# Tuning a nanobody against a KH domain protein

The target is a KH domain protein from Rhabditida.

Target sequence: MKESFGLLNVTIPSDLGGTIIGRGGDRINRIRDESGAQIQLEPSTGQEERVITITGTQTQIHAAQYLLQQWSVQIGFKL

Starting nanobody, numbered sequentially along the chain: EVQLQASGGGLVQAGGSLRLSCAASGSGVRIITSAWYRQSPGKERELVAKSFDGYSDYADSVKGRFTISNDAAKNTVDLQMNSLKPEDTAVYYCNAGVLSGNVLRLGSAGVWGQGTQVTVSS

This is the structural model for those sequences.
């Protein structure tokens, strides 16, 4: 039986892009590793908002979503 | 489209209490993260309280007096304000990270409610 493959689009303020990536990509790679999801951040082109695209199984997407939501509460409110 | 409707403000005497509420509208909308900010005349907007998945944190000036809470059944975020002081007088703004379908909006890219005035008289 084949598990569903899905997609989640996460919109963030553009100025948070570097903090999600982290130094040397360490934060975004940790989220990739812990969730198993594919994660791509829209390139910065001066836009006000950027989109993170998360793909994978439902379980993988939920894990990545949780880590991003946790991070956004900590970072967004302090910045 | 998702909207947050703020309510519960008003005039109260020092030492009194108020409960602010923000309700999300829209089919299939779920509040994921929540925050309350306030802005006094001549001052910058400041974070008062934030919450995610049962975790909450508060500005030092309101710790022990204010409590942020969620009601998933009503899709609301509330701020219980006790032991109010004149320096709590401000316009209060709610903010929410929201999930609708396969789209999640977070931080300042989330949804904001209209300001609600809280006035604490001495």
């Amino acid at each position: 039986m084949k598990e569903s493959f899905g997609l989640l689009n996460v919109t963030i303020p553009s100025d948070l892009g570097g903090t999600i990536i982290g130094r040397g990509g360490d934060r975004i790679n940790r989220i990739r590793d812990e969730s198993g999801a594919q994660i791509q951040l829209e390139p910065s082109t001066g836009q006000e908002e950027r989109v993170i695209t998360i793909t994978g199984t439902q379980t993988q997407i939920h894990a990545a979503q949780y880590l991003l939501q946790q991070w956004s509460v900590q970072i967004g409110f302090k910045l | 489209e998702v909207q947050l409707q703020a309510s519960g403000g008003g005039l109260v005497q020092a030492g009194g209490s108020l409960r602010l509420s923000c309700a999300a509208s829209g089919s299939g909308v779920r509040i994921i993260t929540s925050a309350w900010y306030r802005q006094s005349p001549g001052k910058e907007r400041e974070l008062v309280a934030k919450s995610f998945d049962g975790y909450s944190d508060y500005a030092d000036s309101v710790k022990g007096r204010f409590t942020i809470s969620n009601d998933a059944a009503k899709n609301t975020v509330d701020l219980q304000m006790n032991s109010l002081k004149p320096e709590d007088t401000a316009v209060y703004y709610c903010n929410a990270g929201v999930l609708s379908g396969n789209v999640l909006r977070l931080g300042s890219a989330g949804v904001w409610g209209q300001g609600t005035q809280v006035t604490v008289s001495s």

All structures and binding effects here are computed predictions, not laboratory measurements.

## Step 1: D53N + S108L

The binder's D53, in CDR2, packs against and hydrogen-bonds to target Y66, while S108 in CDR3 grazes target P13. The pair brings a large predicted loss, so the starting design remains the current lead. No reliable binding pose emerges, and either substitution could be responsible.

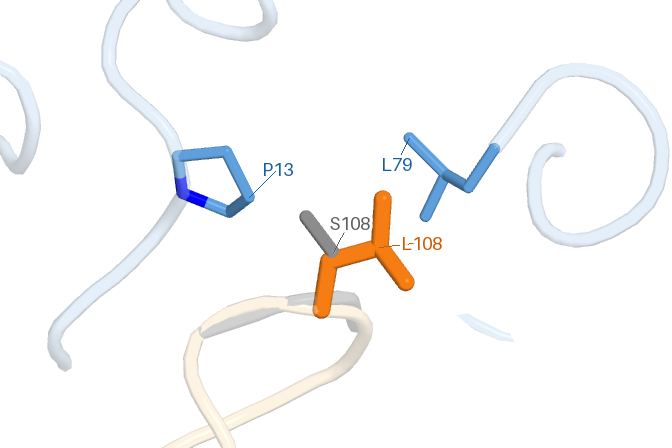
S108L near target P13 and L79, with the old side chain in gray, the new one in orange and target residues in blue. Only one of the repeated predictions is pictured each time, with dashes for its possible hydrogen bonds; only those that persist from model to model count as bonds in the text.

## Step 2: R105T

R105 in CDR3 rests on target T11 and forms a salt bridge with target E49. Threonine is predicted to diminish binding sharply. The complex has no dependable pose, plausibly because a short, neutral side chain cannot replace arginine's reach and charge.

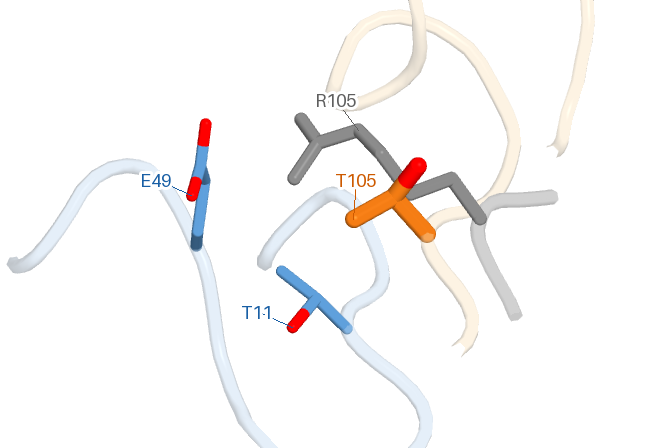
R105T with target T11 and E49.

## Step 3: V103S

V103, also in CDR3, only brushes target L8 and N9. This substitution is predicted to boost binding and becomes the current lead. Serine's contacts are just as faint, though neighboring L104 now packs against target Q65. A small polar residue may suit this barely engaged position, but the contacts offer no firm explanation.

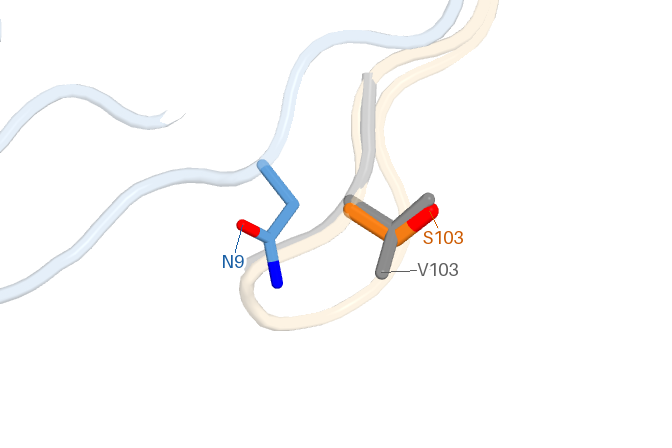
V103S beside target N9.

## Step 4: L104Y

The binder's L104 makes backbone hydrogen bonds with target N9 and T11, and packs against V10, Q65 and Q69. The result is a predicted loss. Tyrosine keeps the backbone pairing and adds a hydrogen bond to Q69, but gives up Q65. Its ring may fit less well than leucine between the target's strand and helix.

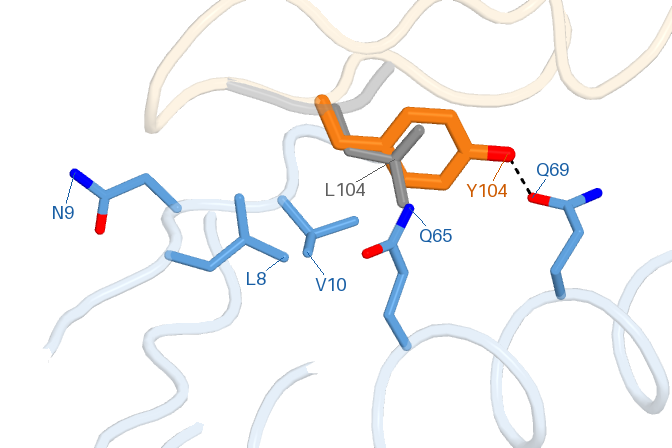
L104Y among target L8, N9, V10, Q65 and Q69.

## Step 5: A109P

A109 in CDR3 nestles against target T11, I12, P13 and E49. With proline, predicted binding falls steeply. The new residue makes no lasting contact, the pose shifts, and the binder's L47, K50 and D57 lose contacts around target G76 and F77. The rigid ring probably bends the loop away from a snug fit.

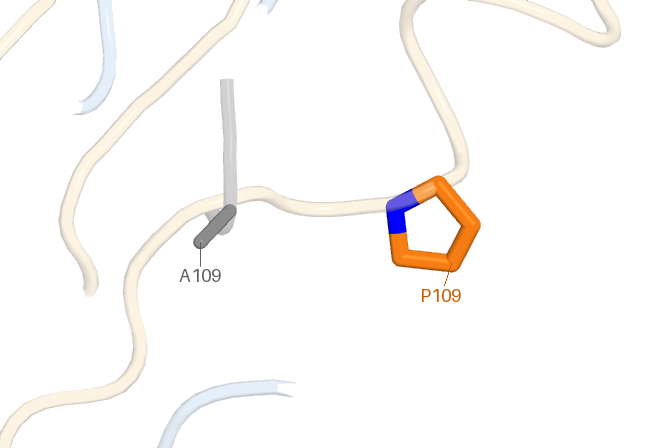
A109P, with the old binder laid onto the new pose and no target residue close enough to draw.

## Step 6: I32E

I32 in CDR1 leans on target Q69. Glutamate delivers a predicted gain and joins S103 in the current lead. It keeps the packing and adds a hydrogen bond to Q69, a likely advantage against a polar amide. The binder's T33 also settles against Q69, although its K50 loses touch with target F77.

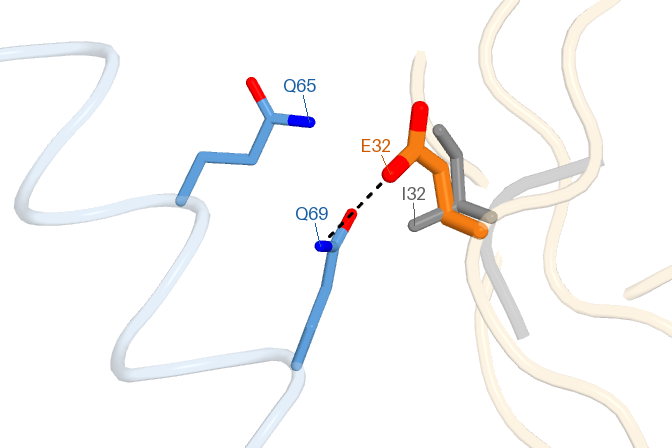
I32E with target Q65 and Q69.

## Step 7: Y55R + N102G

Y55 in CDR2 skims target Y66 and Q70, and N102 in CDR3 pairs backbone to backbone with target N9. Predicted binding is essentially unchanged, and the current lead stays. R55 finds no regular partner, while G102 preserves the backbone bond, suggesting that this bond does not need asparagine's side chain.

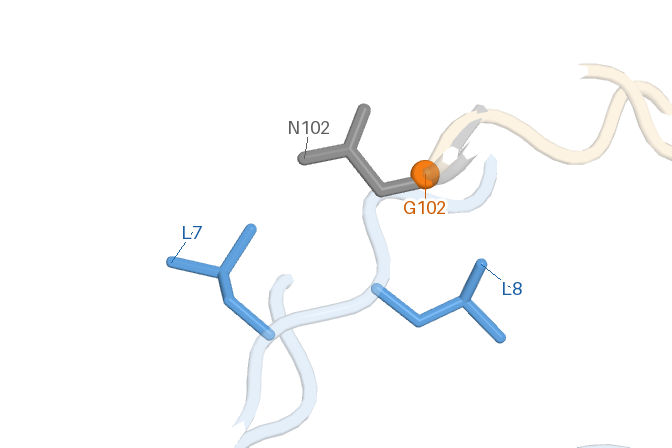
N102G near target L7 and L8.

## Step 8: L106S

The binder's L106 packs against target V10 and Q69, and its backbone hydrogen-bonds to T11. A large predicted loss follows, with no trustworthy pose. Serine could still offer the backbone bond, so the missing hydrophobic bulk is the likelier cause.

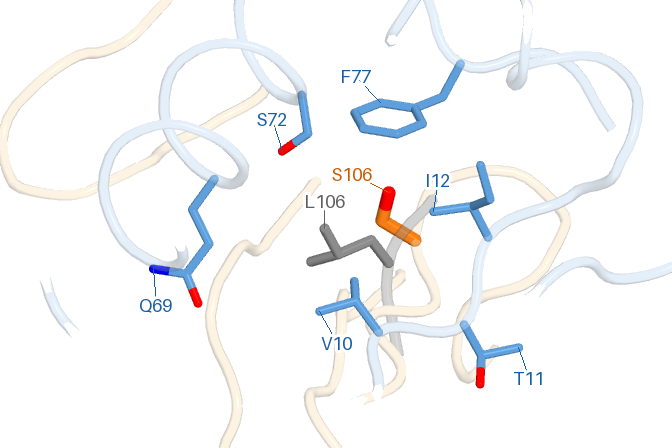
L106S laid onto the earlier design's pose, with target V10, T11, I12, Q69, S72 and F77.

## Step 9: D53L

This time the binder's D53, with its packing and hydrogen bond to target Y66, changes alone. Leucine is predicted to diminish binding. It still lies against Y66 but its side chain cannot hydrogen-bond, which suggests that the polar interaction matters.

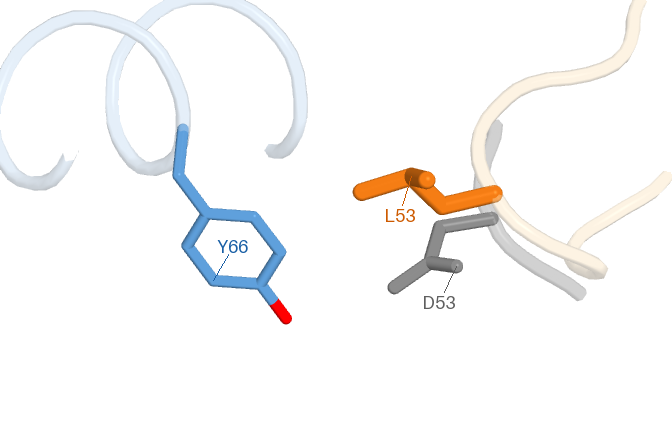
D53L against target Y66.

## Step 10: L99I + L104N

In CDR3, L99 lightly touches target L8 and Q65, while L104 pairs with the strand at N9 and T11 and packs against V10, Q65 and Q69. Together, the substitutions cause a severe predicted loss and leave the pose unresolved. Putting a polar amide beside V10 is a plausible cause, though a contribution from I99 cannot be excluded.

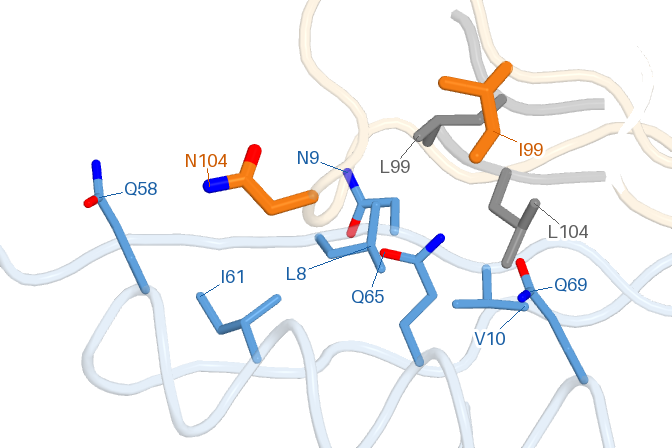
L104N + L99I laid onto the earlier design's pose, with target L8, N9, V10, Q58, I61, Q65 and Q69.

## Step 11: L106P + G107A

The binder's L106 contacts target V10, T11 and Q69, whereas adjacent G107 has no consistent partner. The pair is predicted to diminish binding greatly, and no convincing pose is found. Proline lacks a backbone NH and could disrupt pairing with T11, while alanine might restrict a turn that needs glycine. This step cannot separate the two.

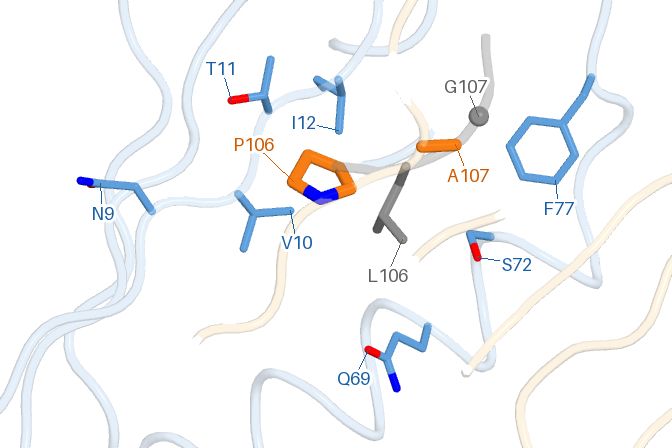
L106P + G107A laid onto the earlier design's pose, with target N9, V10, T11, I12, Q69, S72 and F77.

## Step 12: R105H

The binder's R105 still lies on target T11 and pairs with E49. Histidine gives a predicted loss, milder than threonine's. It holds on to T11 but forms no salt bridge. Both replacements point to the value of a long, positive side chain, with histidine's packing perhaps softening the loss.

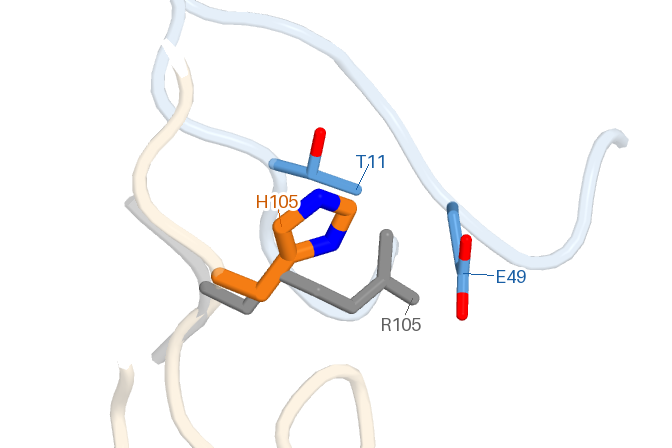
R105H with target T11 and E49.

## Step 13: E32K + T33S

Both CDR1 residues pack against target Q69, and E32 also hydrogen-bonds to it. Predicted binding holds about level, so the current lead is kept. K32 only grazes target Q65 and Q69, and the binder's L104 slips off Q69, but S33 now hydrogen-bonds to that residue. The new bond may offset the old one, so a negative charge at position 32 does not appear essential.

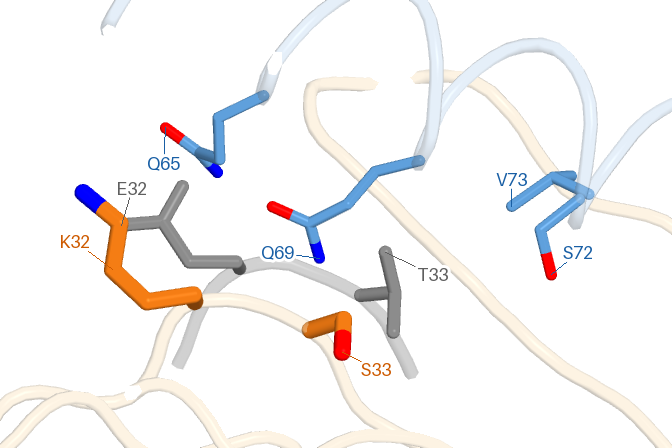
E32K + T33S with target Q65, Q69, S72 and V73.

## Step 14: Y55H + D57N

In CDR2, Y55 has only glancing contact with target Y66 and Q70, and D57 has no stable partner in the current lead. The combination is predicted to boost binding, and both substitutions are carried forward. H55 packs against and hydrogen-bonds to target Q70, while N57 rests on V73 and F77 and hydrogen-bonds to Q74.

Framework residue E44 also gains a salt bridge to target K78, although the binder's F52 leaves V73. Better polar matching to the helix probably helps, but neither substitution can be credited alone.

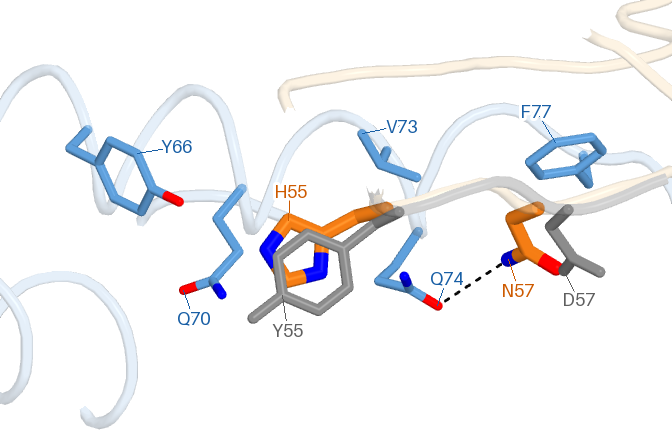
Y55H + D57N with target Y66, Q70, V73, Q74 and F77.

## Step 15: Y58F + L106I

Y58 in CDR2 just reaches target F77, while L106 packs against V10 and Q69 and pairs with T11. There is little predicted change, and the current lead stands. F58 remains peripheral. I106 retains V10 and the backbone bond but loses Q69, and the salt bridge to target K78 disappears. Isoleucine seems to preserve enough hydrophobic bulk, at least in this combination.

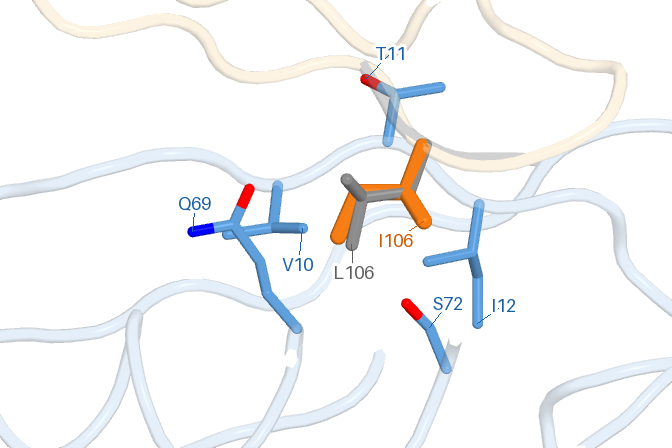
L106I with target V10, T11, I12, Q69 and S72.

## Step 16: L106I + S108G

The binder's L106, in contact with target V10, T11 and Q69, now changes alongside S108, which brushes P13. The outcome is a predicted loss. I106 trades Q69 for target I12, and G108 barely reaches P13 and L79. Elsewhere, binder residues E44, N57 and L104 lose their respective links to target K78, Q74 and Q65. Since I106 was tolerated in step 15, glycine may be loosening the loop, though it was never tried alone.

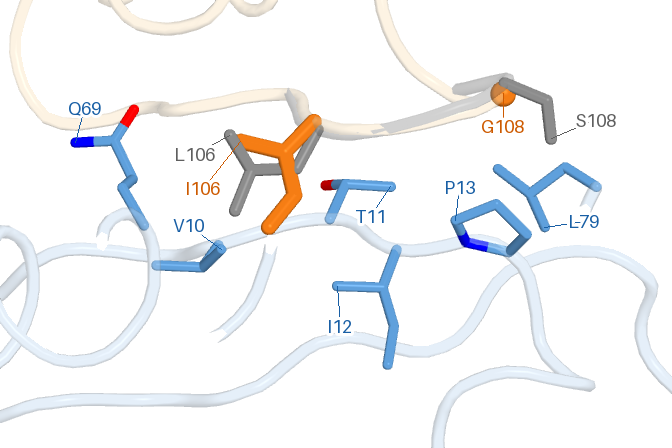
L106I + S108G with target V10, T11, I12, P13, Q69 and L79.

## What this target wants

The best design is the one from step 14. It carries I32E + Y55H + D57N + V103S, a large predicted gain over the start, and its interface is modelled with confidence.

Final sequence: EVQLQASGGGLVQAGGSLRLSCAASGSGVRIETSAWYRQSPGKERELVAKSFDGHSNYADSVKGRFTISNDAAKNTVDLQMNSLKPEDTAVYYCNAGVLSGNSLRLGSAGVWGQGTQVTVSS

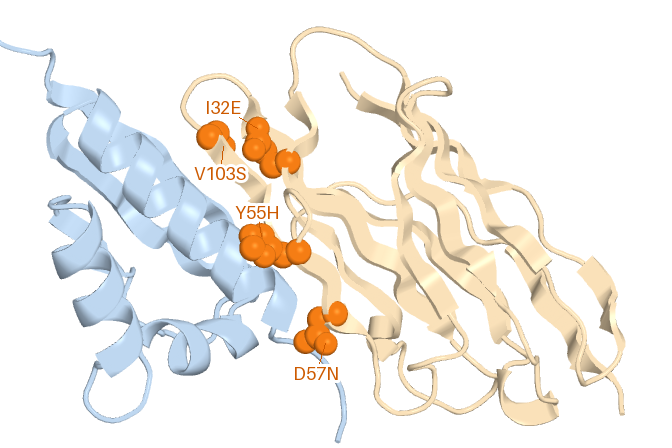
The final complex, with the target in pale blue, the binder in pale orange and side chains that differ from the start as orange spheres.

The predictions favor a CDR3 whose backbone pairs with target N9 and T11 through positions 102, 104 and 106. They prefer leucine at 104 and a similar aliphatic side chain at 106, both against target V10. Arginine at 105 reaches target E49, alanine suits the close fit at 109, and serine does better than valine at 103.

Along the target's helix, they favor hydrogen-bonding side chains: binder position 32 or 33 for Q69, D53 for Y66, and H55 with N57 for Q70 and Q74. The binder's F52 and K50 also lie along this helix, and L47 and A59 cover target F77, though none of these four was varied.

The changes to avoid, according to the predictions, are proline at 109, tyrosine at 104, serine at 106, leucine at 53 and shorter, neutral replacements for R105. Asparagine at 104, proline at 106 and replacements for S108 are also suspect, but appeared only in paired substitutions.